Designing a minibinder against a Polyangium STAS/SEC14 domain-containing protein

Target sequence: MIVPPENGKPPPDGGIVTPDTHTAGEHRIEREETDLFVYRFTRGTATGAHVGELSKLEKPLWDECAPIYNLVVLGEDLSIAPGAITETAKLFRASPPRTAAYVVRRFFHRTSMEFLTRMIRAFGVNMYGKVFDNEASARAWLAERRRGRNRKSVM

Starting binder: EFDEDEKAFIEFLEEQDTEALKELADEFGEFIPRARRQFEEDSDEFSESDRKDYRNMMRYLKRMLEEIKRILEERKGQ

A model of the two together, with the target as the first chain:
């Protein structure tokens, strides 16, 4: 019975809603599960500023979501600004343990994501990254990684 | 002169302890020649856009590696 149509502020029990998606330019992030965040960089140029803006969706949850799982999909026509890799590594230097599956079609994207993973690991982050050429395979791998963690915990 | 991305990363580098900088130098130093070899070995398969992206990335990474080395050398002289 209480619907606040005008100012958009929800009732108190709805006032803590964290958006499930966020965008920066043509790029987006979506939280699909408690611990799974999906980045999609479709076309144009991905910059460090874009990553910084998108990461606002997951950073407030870092203390609550460990380990974190990423699916990162790079469109075939995407360019990566030179500073995007280093800025991304800087942004995630305090990350909880992270497993990332990168879906890429271009050689340049593959080497860039491998370098990013190594840089994040250089800051001492428990980071595991793997490159795939299709989303289905990437998602299957992420699901297997998550099940492996749960099996160890249950025993 | 450094652009905004370069300035931001250099400021970040200055904040890192010496051990972290050595590890970053190792990562950059390993990646740059590997990427160049891969680019050269597969050169017929790269588009003009790929070549431009590689040139820009390599130029940036080399400049940042030079800055890491400069900071490390300054710390050695202190």

Nothing was measured in a laboratory: all structures and effects on binding below were predicted by a model.

Trial 1 applied p.Glu30Asp/p.Phe31Ala/p.Lys52Arg/p.Asn56Ile to the starting binder. In its second helix, Phe31 lay against target Thr111 and Phe115, and Glu30 grazed target Arg118. In the third, Asn56 brushed target Pro82 and Lys52 had no lasting partner. Predicted affinity fell sharply. Asp30 gained a salt bridge to Arg118 and Ile56 met Pro82, but Ala31 lost Thr111. Removing the ring may have outweighed those gains, though four replacements shared the result.

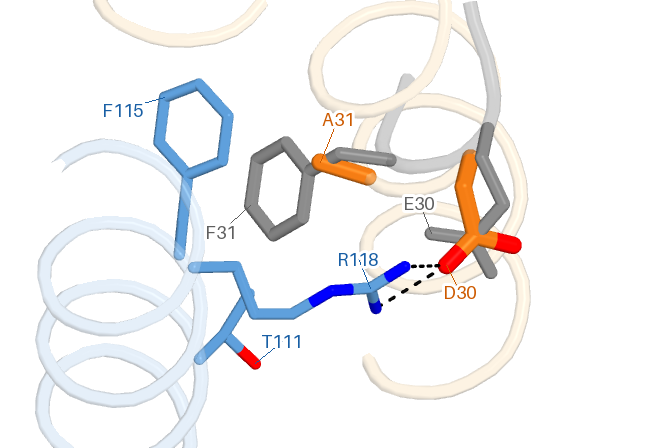
Binder p.Phe31Ala/p.Glu30Asp near target Thr111, Phe115 and Arg118, with old side chains gray, new ones orange and target residues blue. These views use one predicted model apiece and draw its polar contacts as dashes; only those that persist from model to model count as bonds in the text.

Trial 2 made p.Phe12Met in the first helix, where the ring touched target Lys90, Arg93 and Phe123. Against the current lead, still the starting binder, the computed outcome was negative. Met12 kept Arg93 and Phe123 but lost Lys90. A flexible chain probably covered this patch less well than a flat ring.

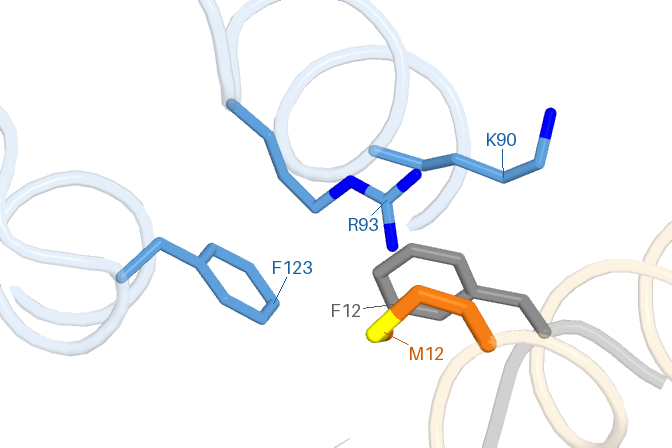
Binder p.Phe12Met beside target Lys90, Arg93 and Phe123.

Trial 3 made p.Phe46Met in a binder loop that rested on target Phe107. Basically, predicted binding stayed put, and so did the current lead. Met46 also reached Phe107, suggesting that this contact did not require a ring.

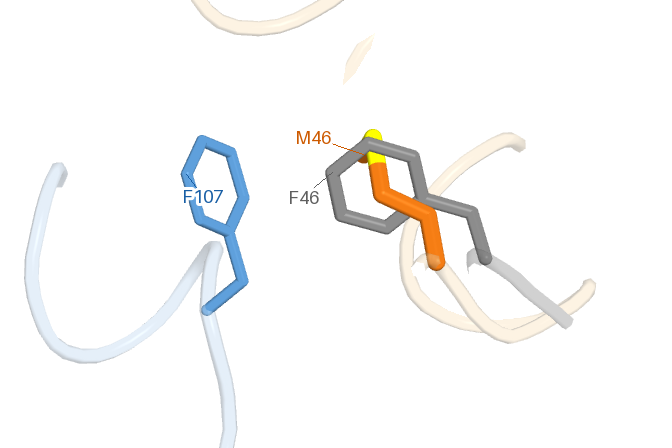
Binder p.Phe46Met beside target Phe107.

Trial 4 tested p.Phe31Thr, replacing only the ring that lay on target Thr111 and Phe115. Modelled affinity was reduced. Thr31 held only Phe115, and binder Tyr54 slipped off target Phe108, as it had in trial 1. A large side chain here seemed to support the surrounding packing too.

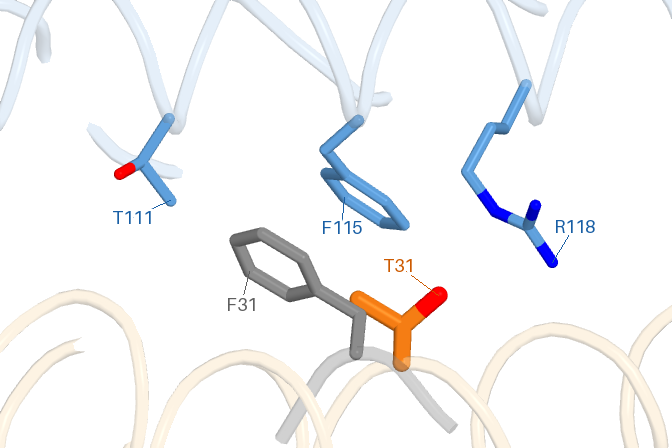
Binder p.Phe31Thr near target Thr111, Phe115 and Arg118.

Trial 5 made p.Phe9Trp in the first helix, where the old ring touched target Thr86. The computed comparison came out flat, and the replacement was not kept. Trp9 additionally reached target Lys90, Met119 and Phe123, so the contacts did not explain the lack of gain.

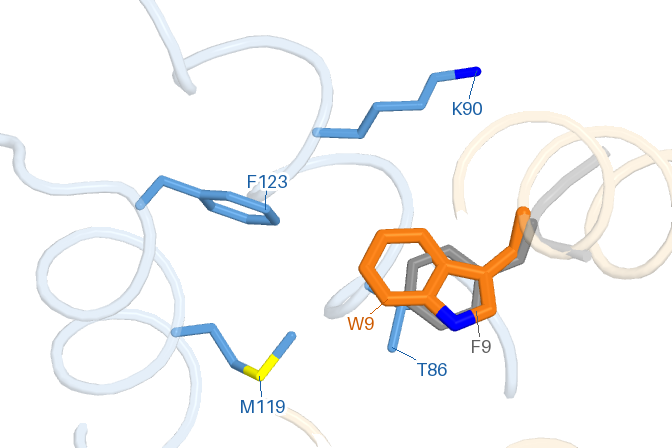
Binder p.Phe9Trp among target Thr86, Lys90, Met119 and Phe123.

Trial 6 made p.Glu27Asp in the second helix. Glu27 both lay along target Arg118 and formed a salt bridge with it. This pushed predicted binding steeply downward. Asp27, one carbon shorter, only skimmed Arg118 and target Ala122. Since the charge was unchanged, the likely problem was insufficient reach.

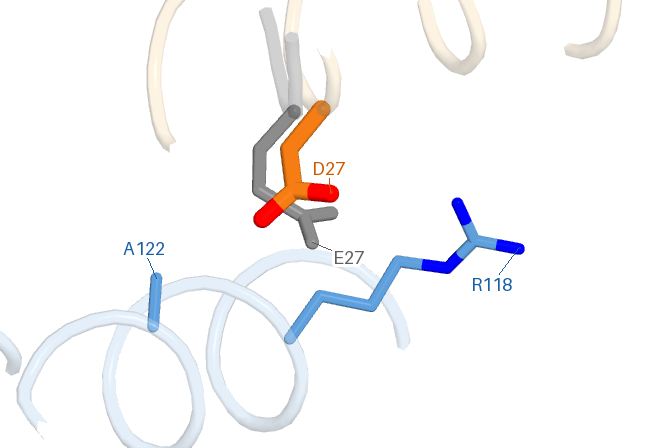
Binder p.Glu27Asp near target Arg118 and Ala122.

Trial 7 combined p.Leu13Ile/p.Gln38Tyr/p.Ser49Leu/p.Tyr60Trp. Leu13 had no steady partner, Gln38 grazed target Phe107 and Thr111, and Ser49 grazed target Ser79 and Arg106. Tyr60, in the third helix, covered target Pro82, Gly83 and Thr86, hydrogen-bonding to the last. Predicted affinity improved, and this became the current lead. Trp60 lost that bond but added target Phe115. Tyr38 met Phe107 and hydrogen-bonded to target Glu114, Leu49 lay against target Asp77 and Arg106, and Ile13 made no steady contact. Broader packing plausibly helped, but no single replacement could be credited.

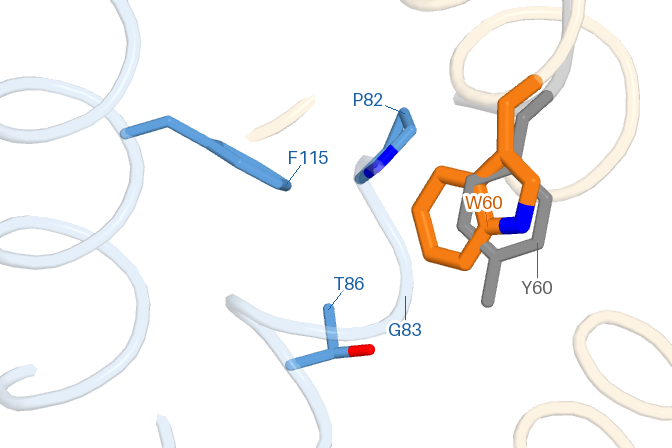
Binder p.Tyr60Trp near target Pro82, Gly83, Thr86 and Phe115.

Trial 8 applied p.Leu24Asn/p.Glu27Lys/p.Glu30His/p.Asp53Gln to the new lead. Leu24 touched target Met119 and Phe123, and both glutamates paired with target Arg118. Asp53, in the third helix, paired with target Arg106, hydrogen-bonded to target Ser79 and touched target Phe108. The computed outcome was strongly negative. All three salt bridges vanished, as did the Ser79 bond and the Met119 contact. Stripping these acids while placing a lysine against Arg118 probably contributed.

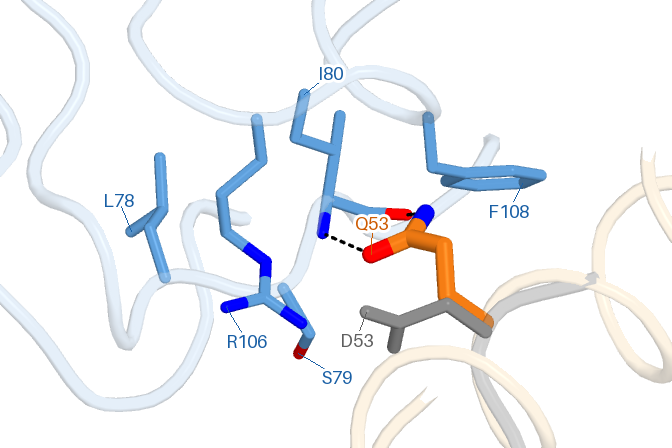
Binder p.Asp53Gln near target Ser79, Arg106 and Phe108.

Trial 9 combined p.Asp5Asn/p.Glu30Leu/p.Phe46Lys/p.Tyr54Asn. On the target, Asp5 touched Gly83, Glu30 paired with Arg118 and Phe46 rested on Phe107. Tyr54, in the third helix, lay against target Phe107, Phe108 and Thr111, hydrogen-bonding to the threonine. Predicted binding went far downward. Lys46 still met Phe107, but Asn5 and Leu30 had no steady partners, and Asn54 hardly reached Phe108. Losing the tyrosine's broad contact was one plausible cause among several.

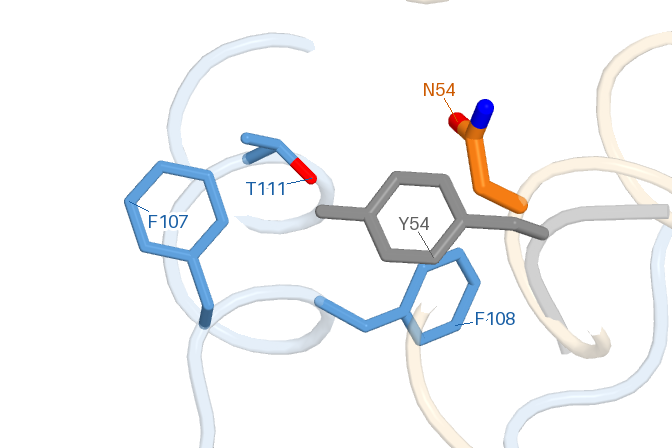
Binder p.Tyr54Asn near target Phe107, Phe108 and Thr111.

Trial 10 made p.Glu27Ile, replacing the acid that lay along target Arg118 and paired with it. Modelled affinity improved, and this design became the current lead. Ile27 gave up the salt bridge but packed against both Arg118 and target Phe115. Read alongside trial 6, this suggested that covering the arginine's hydrocarbon stem and the nearby ring mattered more here than carrying a negative charge.

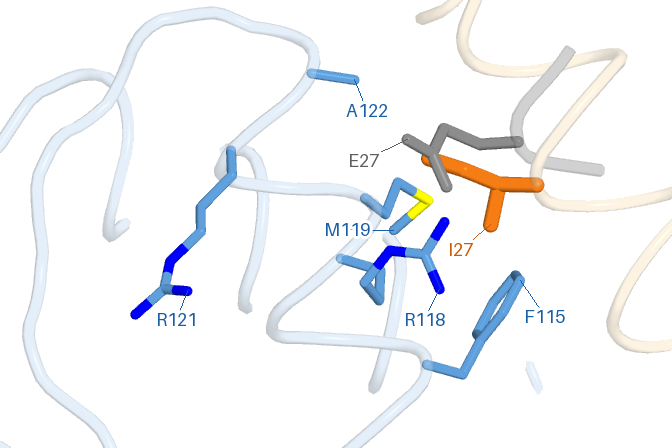
Binder p.Glu27Ile near target Phe115, Arg118 and Met119.

Trial 11 tested p.Trp60Met, where the indole now spanned target Pro82 and Phe115. Against the current lead, the computed outcome was heavily negative. Met60 touched Pro82 and target Thr86 but not Phe115, and binder Asp5 and Phe12 also lost interactions. The broad ring may have helped seat the first helix as well as the third.

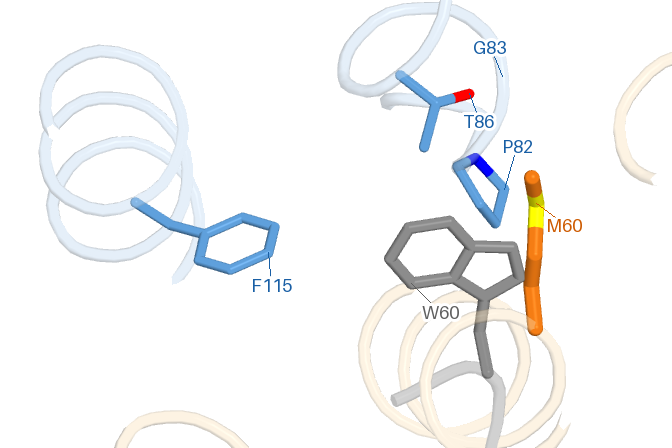
Binder p.Trp60Met near target Pro82, Thr86 and Phe115.

Trial 12 made p.Asp5Ser early in the first helix. Asp5 touched target Pro82 and Gly83 and hydrogen-bonded to the glycine's backbone. This drove predicted binding sharply down. Ser5 bonded to target Glu87 instead, while binder Phe12 lost target Thr86 and Ala89. Carboxylates suit the exposed backbone NH groups at the start of a helix, and Asp5 probably anchored the binder to the target that way.

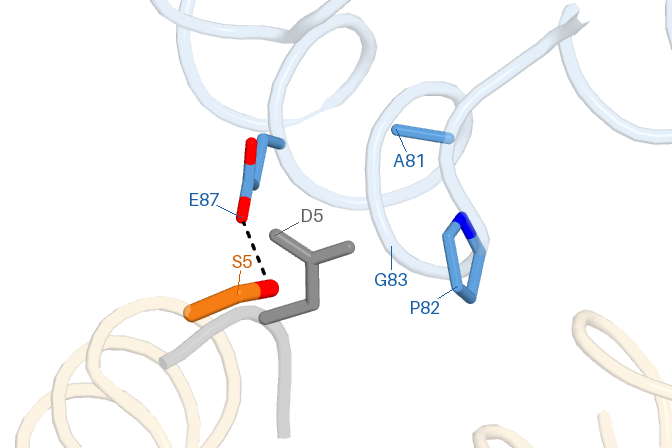
Binder p.Asp5Ser near target Pro82, Gly83 and Glu87.

Trial 13 combined p.Phe12Met/p.Gln16Met/p.Phe31Thr/p.Asp53Met. On the target, Phe12 now covered Thr86, Ala89, Lys90 and Phe123, and Phe31 covered Thr111, Glu114 and Phe115. The loop residue Gln16 hydrogen-bonded to target Arg93, and Asp53 bonded to target Ser79 and Arg106. Predicted affinity was greatly reduced. The methionines at 16 and 53 lost those polar bonds, Met12 lost Ala89, and Thr31 kept only Phe115. Both ring replacements had been unfavorable alone, so they likely contributed again.

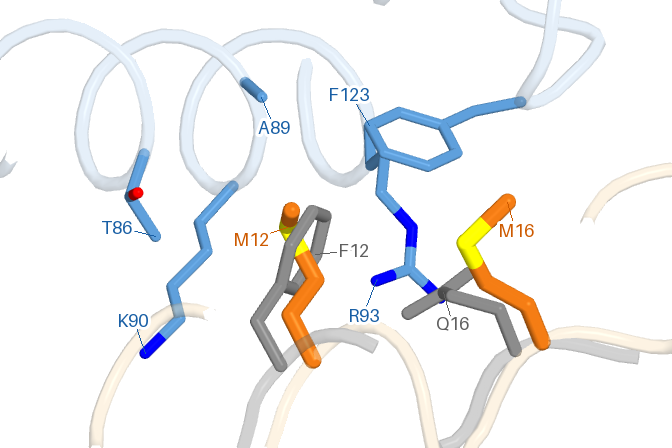
Binder p.Phe12Met/p.Gln16Met near target Thr86, Lys90, Arg93 and Phe123.

Trial 14 applied p.Phe12Ala/p.Phe31Leu/p.Arg34Lys/p.Met57Gln. The two rings sat as just described, Arg34 paired with target Glu114, and Met57 lay against target Phe108, Thr111 and Phe115. The computed result was strongly negative. Ala12 retained only target Phe123, Leu31 only Phe115 and Gln57 only Phe108, while Lys34 found no stable partner. Thinner packing on all three binder helices was the likely explanation.

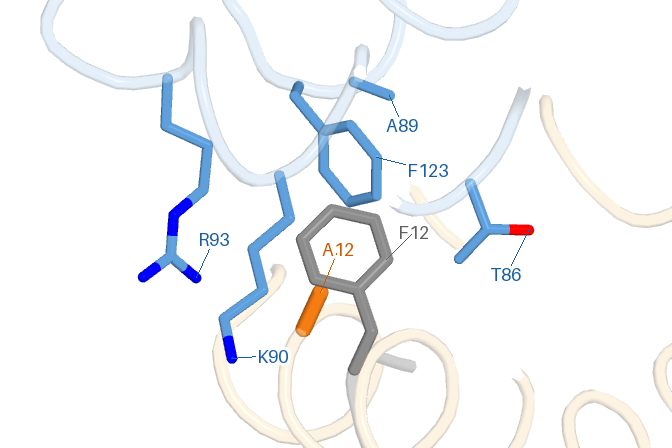
Binder p.Phe12Ala near target Thr86, Ala89, Lys90 and Phe123.

Trial 15 combined p.Phe12Leu/p.Glu23Asp/p.Arg34Ala/p.Leu49Arg. On the target, Phe12 spanned the patch from Thr86 to Phe123, Glu23 touched Ala122, Arg34 paired with Glu114, and Leu49 met Asp77 and Arg106. Predicted binding moved downward. Leu12 exchanged target Ala89 for Arg93, Asp23 scarcely reached Ala122, and Ala34 lost the salt bridge. Arg49 added a hydrogen bond to the Asp77 backbone, which apparently did not offset the losses.

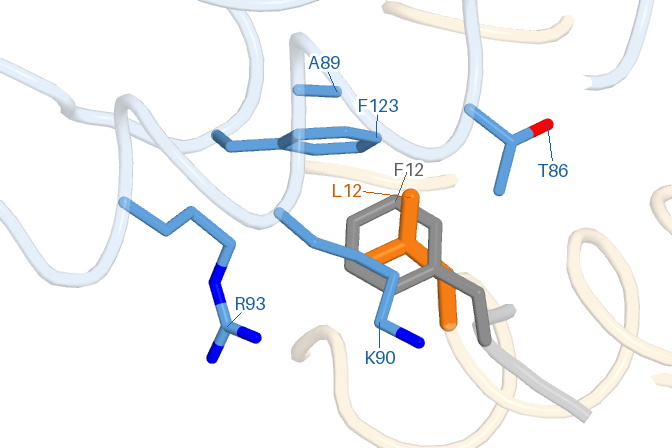
Binder p.Phe12Leu near target Thr86, Ala89, Lys90, Arg93 and Phe123.

Trial 16 made p.Ala8Asp at a first-helix position that just brushed target Thr86. Modelled affinity was essentially unchanged, and the current lead stood. Asp8 formed a salt bridge with target Lys90 but also sat near target Glu87, so attraction and repulsion may have cancelled.

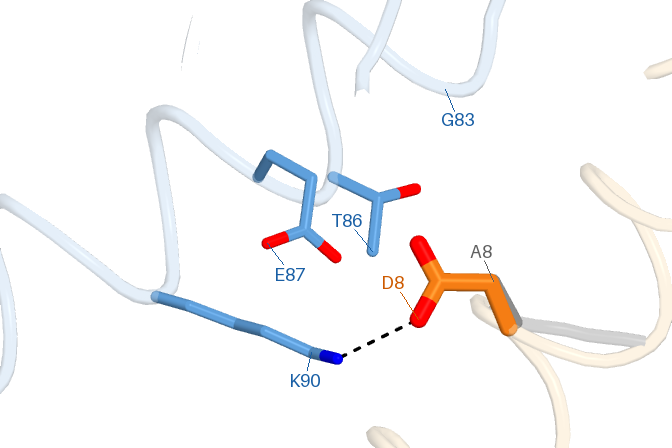
Binder p.Ala8Asp near target Thr86, Glu87 and Lys90.

Trial 17 applied p.Phe9Leu/p.Gln16Met/p.Arg34Lys/p.Asp53Met. Phe9 touched target Thr86 and Met119, while the other three made polar bonds to the target: Gln16 to Arg93, Arg34 to Glu114, and Asp53 to Ser79 and Arg106. The computed outcome was deeply negative. All those bonds disappeared, and Leu9 shifted to target Pro82. Nonpolar packing seemed unable to compensate, although no individual loss was isolated.

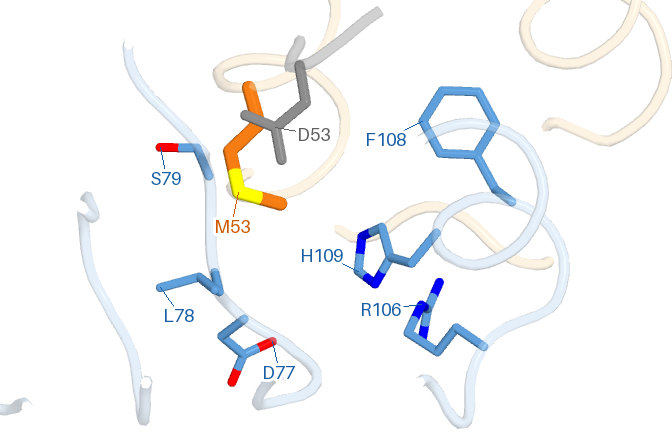
Binder p.Asp53Met near target Ser79, Arg106 and Phe108.

The best design overall came from trial 10. It carried p.Leu13Ile/p.Glu27Ile/p.Gln38Tyr/p.Ser49Leu/p.Tyr60Trp, had a confidently modelled interface, and was predicted to bind far better than the starting binder.

Final binder: EFDEDEKAFIEFIEEQDTEALKELADIFGEFIPRARRYFEEDSDEFSELDRKDYRNMMRWLKRMLEEIKRILEERKGQ

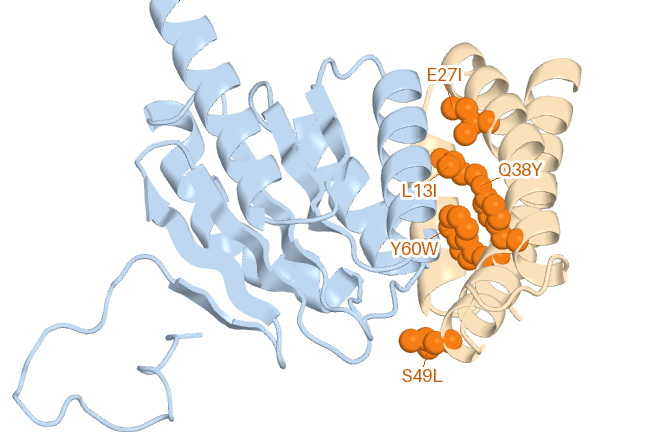
The final complex, with the target pale blue, the binder pale orange and side chains that differ from the start as orange spheres.

The predictions favored a nonpolar center around target Phe115, with isoleucine at binder position 27 and large rings at 31 and 60. They also favored phenylalanine at 12, against target Lys90 and Phe123, and aspartate at 5, against the target Gly83 backbone. Single replacements supported each of these. Position 9 tolerated tryptophan, and position 46 methionine.

Grouped replacements gave weaker support for binder Tyr54 and Met57 over target Phe108 and Thr111, and for a polar rim: binder Gln16, Glu30, Arg34 and Asp53 facing target Arg93, Arg118, Glu114 and Arg106, respectively. The predictions argued against shrinking the rings at 12, 31 and 60, putting a short acid at 27, or removing several polar partners at once. Extra contacts or an added salt bridge did not by themselves ensure better predicted binding.